Reading the interface between a nanobody and an anti-sigma factor antagonist

The target is a bacterial anti-sigma factor antagonist, and the binder is a nanobody, numbered sequentially along its chain rather than by an antibody scheme.

Target sequence: MTVDIAARGPATVAALSGEVDLECSPAVRRALLDALRDGRPVIVDLSLVSYIDSSGIASLVEAYQAARKQGTALMLAAVSPAALRVMQLARLDRVFNIRPTVDDALAVLAQ

Starting nanobody: EVQLVESGGGVVQPGGSLRLSCVASRIDYIIKGAAWYRQTPGNQRDWLATINGDSRTNYADSVKGRFTVSRDNAKNTVYLQMNSLRPEDTALYYCRDYIDLYWGQGTLVTVSS

The target's site combines helix ends around R37, Q70 and L109 with loops carrying P10, G39 to P41, G71 and T72, followed by strand residue A73. The nanobody meets it with all three CDR loops and with framework residues Y37, W47 and W103. Every structure and outcome here comes from computation, with no assay behind it.

Each variant is made from, and compared with, the working design, meaning the best so far. Its substitutions carry forward only if it improves on that design.

Problem: What does G53E do in the nanobody's CDR2?

Solution: Predicted affinity falls sharply. The glycine makes a backbone hydrogen bond with target Q70, whereas the glutamate variant cannot be placed reliably on the target. Such a close backbone approach probably leaves little room for a side chain.

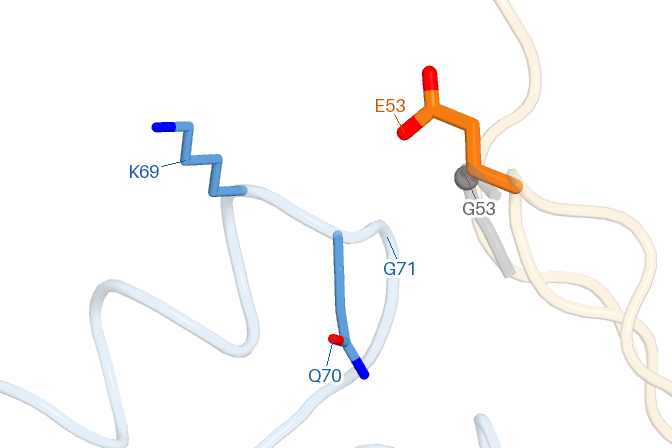
G53E is shown near target K69, Q70 and G71, with the old residue in gray, the new in orange and the target in blue. Each close-up shows one of several predicted models, with close polar atoms joined by dashes; a bond that most other predictions lack is treated as absent in the text.

Problem: What follows from K32T in CDR1 with N58L in CDR2?

Solution: The pair brings a large fall in predicted affinity, and no dependable complex emerges. Binder K32 only grazes target R68, K69 and G71, while N58 hydrogen-bonds to target R40 and the D38 backbone. Leucine's side chain cannot make those bonds, but either substitution could be responsible.

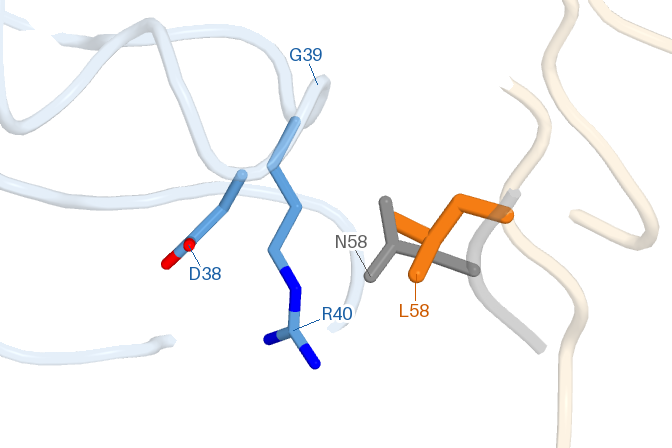
N58L is shown beside target D38, G39 and R40.

Problem: How does the design respond to R56G in CDR2?

Solution: Predicted affinity falls steeply. The arginine lies against target R37 and D38 and hydrogen-bonds to the R37 backbone; with glycine, the binding pose is uncertain. Removing the whole side chain may both strip away packing and loosen the loop.

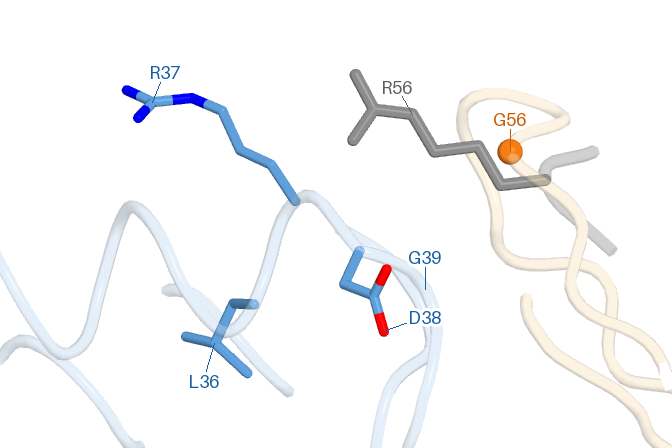
R56G appears with target L36 through G39.

Problem: What about N52T, also in CDR2?

Solution: Here predicted affinity falls plainly. Threonine rests on target G39 as asparagine does, and binder R56 even gains a hydrogen bond to target Q70. The contacts do not explain the loss.

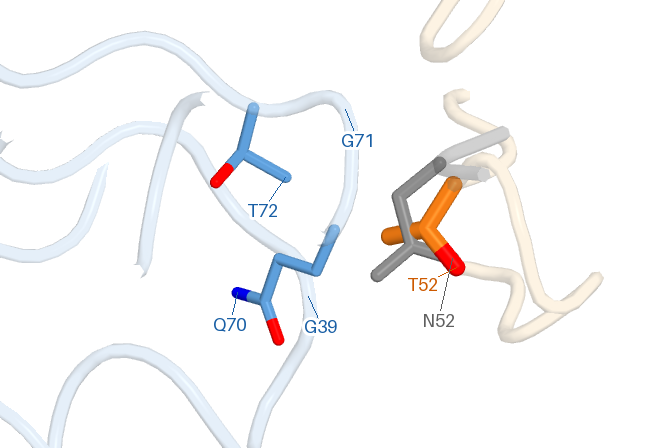
N52T is drawn with target G39, Q70, G71 and T72.

Problem: What comes of D54E, which lengthens an acidic CDR2 side chain?

Solution: Predicted affinity rises, and this becomes the working design. Aspartate hardly reaches target Q70, but glutamate packs against it, so the extra methylene seems to supply useful reach. Binder G53 adds a backbone hydrogen bond with target G71 and R56 meets G39, while binder Y98 trades target L109 for T72.

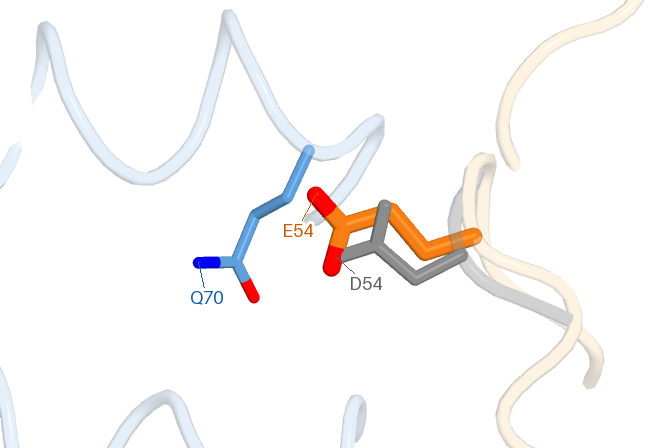
D54E is shown next to target Q70.

Problem: How does N58R fare alongside I99V in CDR3?

Solution: A sharp fall in predicted affinity follows. The new arginine loses asparagine's hydrogen bonds and puts positive charge near target R40. Valine keeps isoleucine's contacts with target G71 and T72 but misses A73. Repulsion is a plausible cause, though the substitutions are not separated.

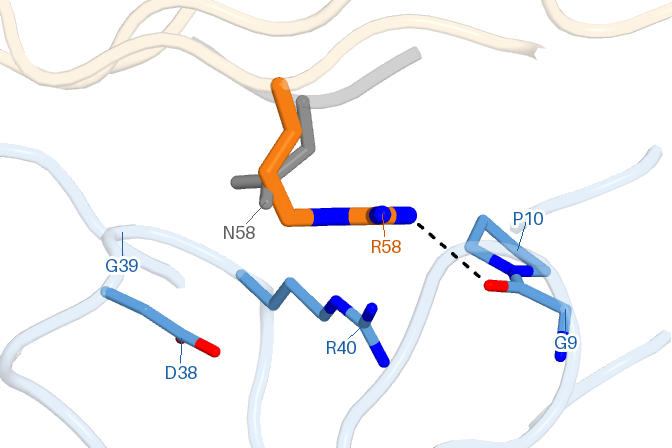
N58R is drawn with target G9, P10 and D38 through R40.

Problem: What happens with R56T plus Y98F in CDR3?

Solution: Predicted affinity holds about level. Threonine keeps only the target G39 contact, giving up R37 and D38. Phenylalanine stays on target P41 and T72, losing A73 and tyrosine's hydrogen bond to the G39 backbone. Neither side chain's hydrogen bond looks essential, although the two changes could offset each other.

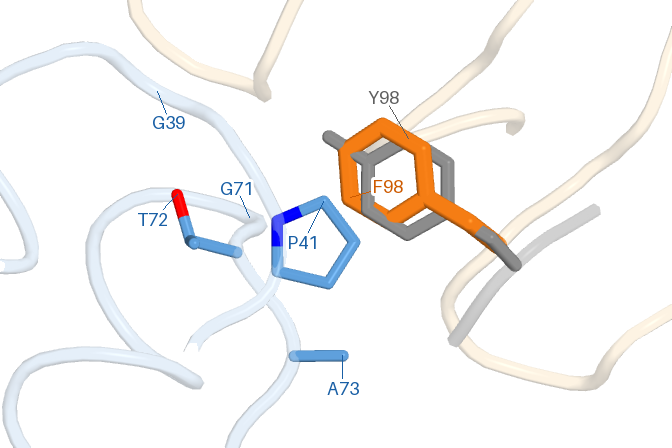
Y98F appears among target G39, P41 and G71 through A73.

Problem: What is the effect of G33L in CDR1 together with N58G?

Solution: Together they raise predicted affinity, and both enter the working design. Where glycine only brushes target G71, leucine packs against P41, T72 and A73, plausibly filling a vacant, partly nonpolar space. Position 58 gives up its hydrogen bonds, while binder W47 gains contact with target R40 and Y98 regains L109. This variant alone cannot divide the credit.

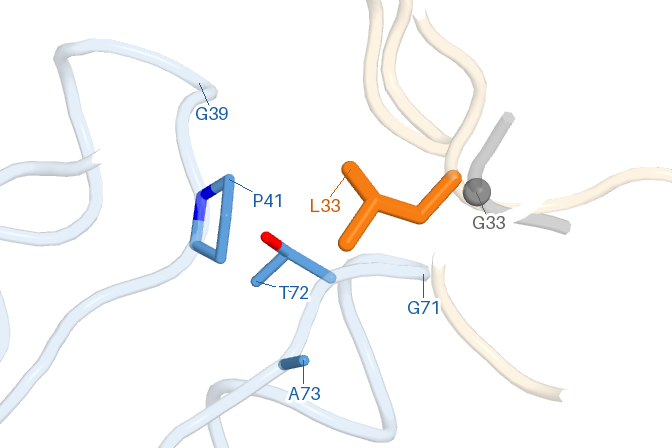
G33L is shown with target G39, P41 and G71 through A73.

Problem: What do R56F and Y59L do to CDR2?

Solution: Predicted affinity falls a long way. Phenylalanine loses arginine's hydrogen bond and only skims target R37 and Q70. Binder Y59 just reaches target R40, and leucine keeps no consistent contact. A rigid ring may suit this polar edge poorly, but Y59L could also disturb the loop.

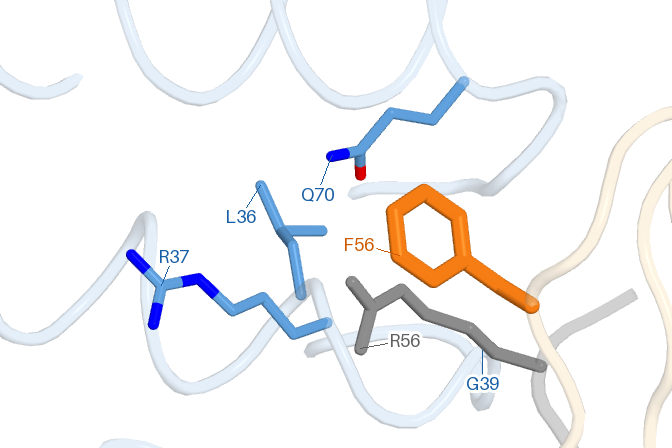
R56F is drawn near target L36, R37, G39 and Q70.

Problem: How does G53R, with its long positive side chain, compare?

Solution: The fall in predicted affinity is large. Arginine leans on target G71, but glycine's backbone hydrogen bonds with Q70 and G71 disappear, as does binder E54's with Q70. The side chain appears to pry the backbones apart.

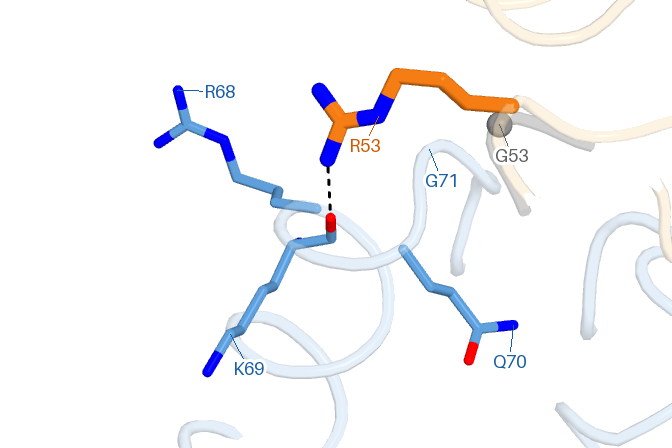
G53R appears beside target R68 through G71.

Problem: What follows from R56K, which keeps the positive charge?

Solution: Predicted affinity hardly moves. Lysine makes only glancing contact with target R37 and G39, without arginine's hydrogen bond to the R37 backbone. That bond again seems dispensable.

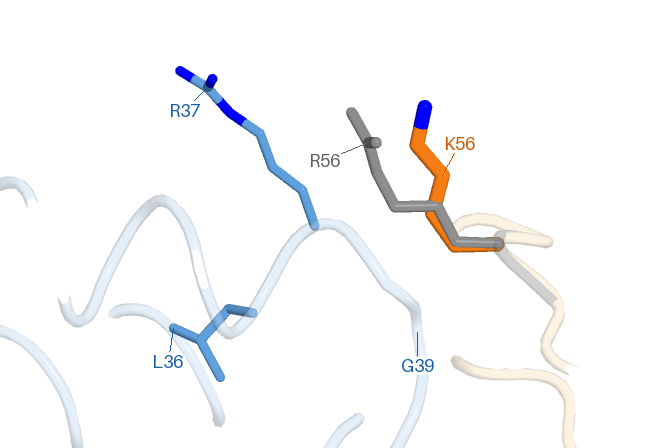
R56K is shown with target L36, R37 and G39.

Problem: What does G58S bring to CDR2?

Solution: It leaves predicted affinity about the same. Serine packs against target R40 and hydrogen-bonds to it, where glycine scarcely makes contact, but binder R56 stops packing on target R37. A bond to an exposed arginine may gain little, since water is also a good partner.

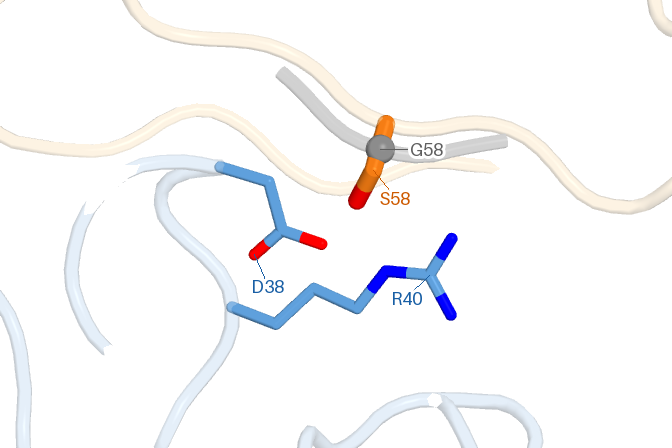
G58S is drawn with target D38 and R40.

Problem: What about an aromatic side chain through G53F?

Solution: Predicted affinity clearly falls. Phenylalanine only grazes target Q70 and G71, and the backbone hydrogen bonds from binder positions 53 and 54 are lost. With acidic, basic and aromatic replacements all unfavorable, the likely constraint is space or backbone shape.

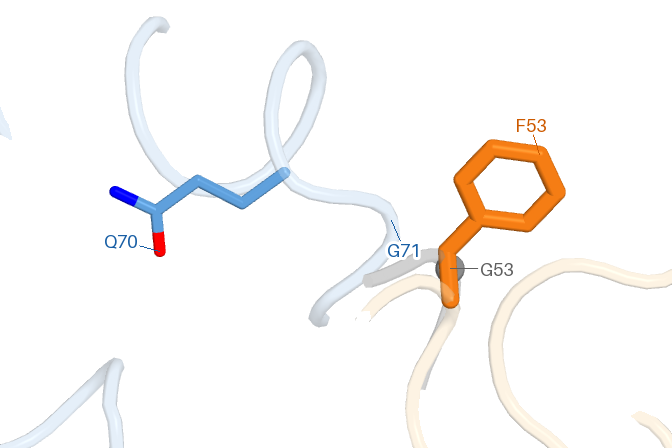
G53F is shown next to target Q70 and G71.

Problem: How does R56K behave when joined by I99L?

Solution: This time predicted affinity falls heavily. Lysine again sits loosely near target R37. Leucine presses on target A73, which isoleucine only brushes, while binder Y37 loses target A110 and binder L101 loses V108. Since R56K alone is neutral, suspicion falls on I99L or the combination, perhaps through a shift in CDR3.

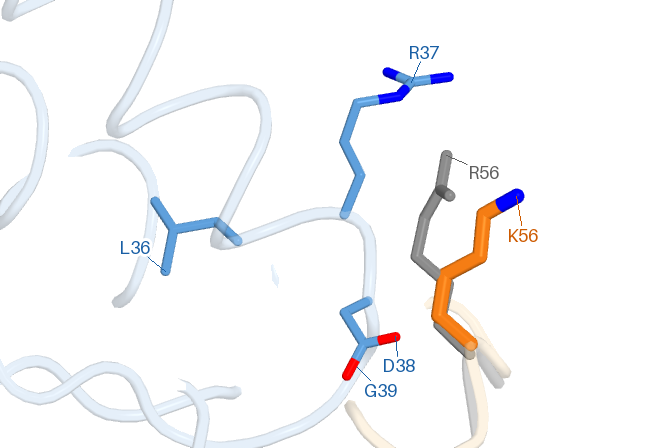
R56K appears alongside target L36 through G39.

Problem: What results from G53D with L101K in CDR3?

Solution: Predicted affinity falls sharply, and no trustworthy pose remains. Binder G53 normally bonds to the backbone of target Q70 and G71, and L101 covers the nonpolar V108. Crowding the first spot and adding charge at the second could each hurt.

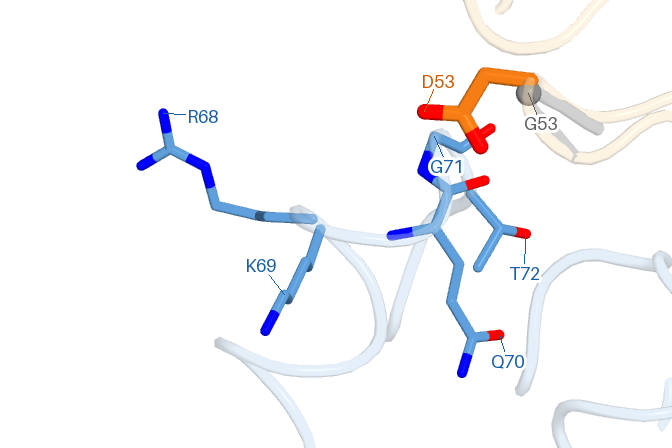
G53D is laid onto the earlier design's pose, near target R68 through T72.

Problem: What happens when G58N restores the starting asparagine?

Solution: Predicted affinity is essentially unchanged. The hydrogen bonds to target R40 and the D38 backbone return, while binder W47 loses its R40 contact. Because undoing N58G makes little difference, the earlier paired gain most likely comes from G33L.

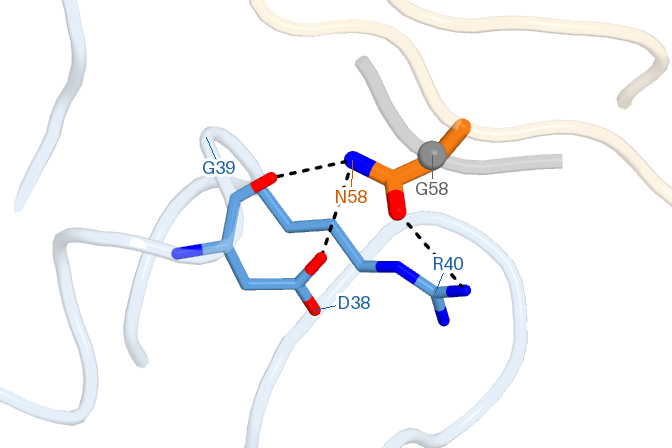
G58N is shown with target D38, G39 and R40.

Problem: Where do R56Y and I99N take the design?

Solution: Predicted affinity falls far, leaving the complex without a convincing arrangement. Tyrosine replaces the flexible arginine at target R37, and polar asparagine replaces an isoleucine lying lightly against T72 and A73. Either could be the cause.

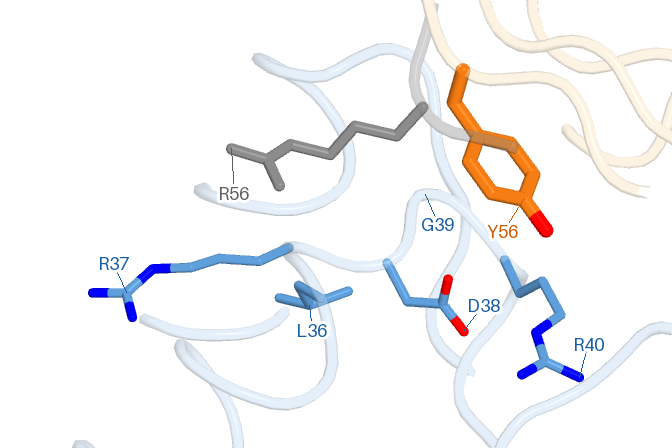
R56Y is drawn near target L36 through R40.

Problem: What is the outcome of N52D paired with Y98T?

Solution: Predicted affinity falls steeply, and the pose becomes unreliable. In the working design, binder N52 rests on target G39, and Y98 spans P41 and L109. Threonine is probably too short to cover that nonpolar surface, though this pair alone cannot assign blame.

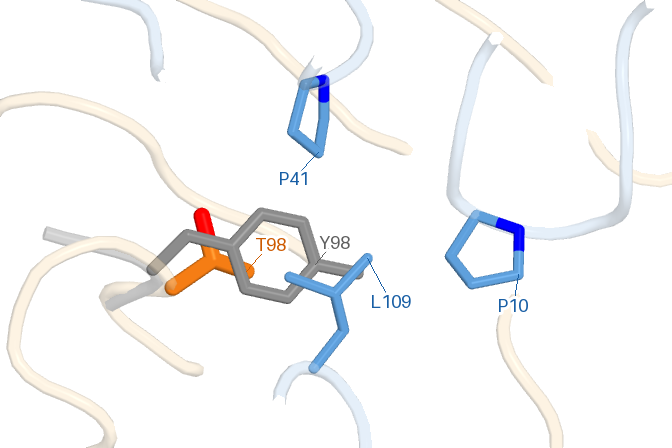
Y98T is laid onto the earlier design's pose, with target P10, P41 and L109.

Problem: And what does N52D do by itself?

Solution: Predicted affinity rises, making this the working design and pointing to Y98T in the previous loss. Aspartate exchanges packing on target G39 for light contacts with L36, G39 and Q70 through T72. Binder R56 gains a hydrogen bond to target Q70, but it also does so with the unfavorable N52T, so the contacts leave the gain unexplained.

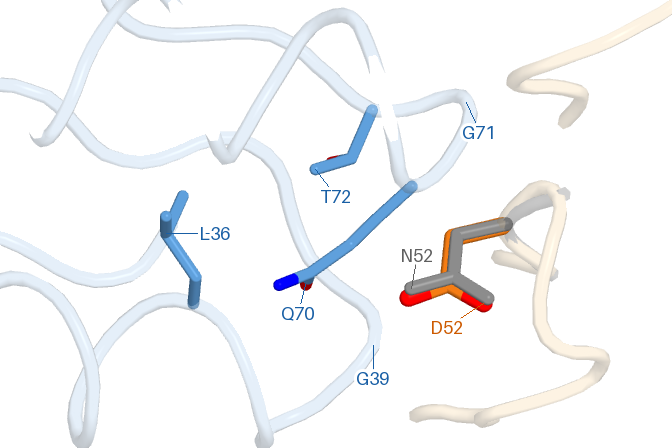
N52D appears with target L36, G39 and Q70 through T72.

This last variant is the best overall. It carries G33L, N52D, D54E and N58G, and its predicted affinity is far above the start, with a confidently modelled interface.

Final nanobody: EVQLVESGGGVVQPGGSLRLSCVASRIDYIIKLAAWYRQTPGNQRDWLATIDGESRTGYADSVKGRFTVSRDNAKNTVYLQMNSLRPEDTALYYCRDYIDLYWGQGTLVTVSS

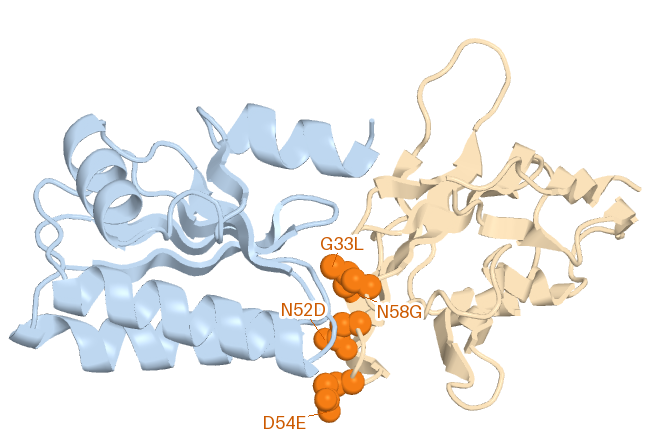
The whole final complex shows the target in pale blue and the binder in pale orange, with side chains that differ from the start as orange spheres.

What, then, does this target want? The predictions favor a close backbone fit against target Q70 and G71, with glycine at binder 53, glutamate at 54 and aspartate at 52. They also favor nonpolar cover for target P41, supplied by leucine at binder 33 and an aromatic ring at 98.

At the target's C-terminal end, binder Y37, R96 and W103 hydrogen-bond to the backbone and L101 covers V108, while binder W47 lies over target G9, P10 and R40. Of these binder residues, only L101 is varied, and only in a pair, so their importance is inferred from the model.

The polar edge around target R37 to R40 is more forgiving. Binder 58 accepts glycine, serine or asparagine, and 56 accepts arginine, lysine or, alongside Y98F, threonine. The predictions argue against larger residues at 53, threonine at 52 and glycine at 56. On evidence from paired substitutions, they also discourage aromatics at 56, arginine or leucine at 58, shrinking Y98, replacing I99 and putting a charge at 101.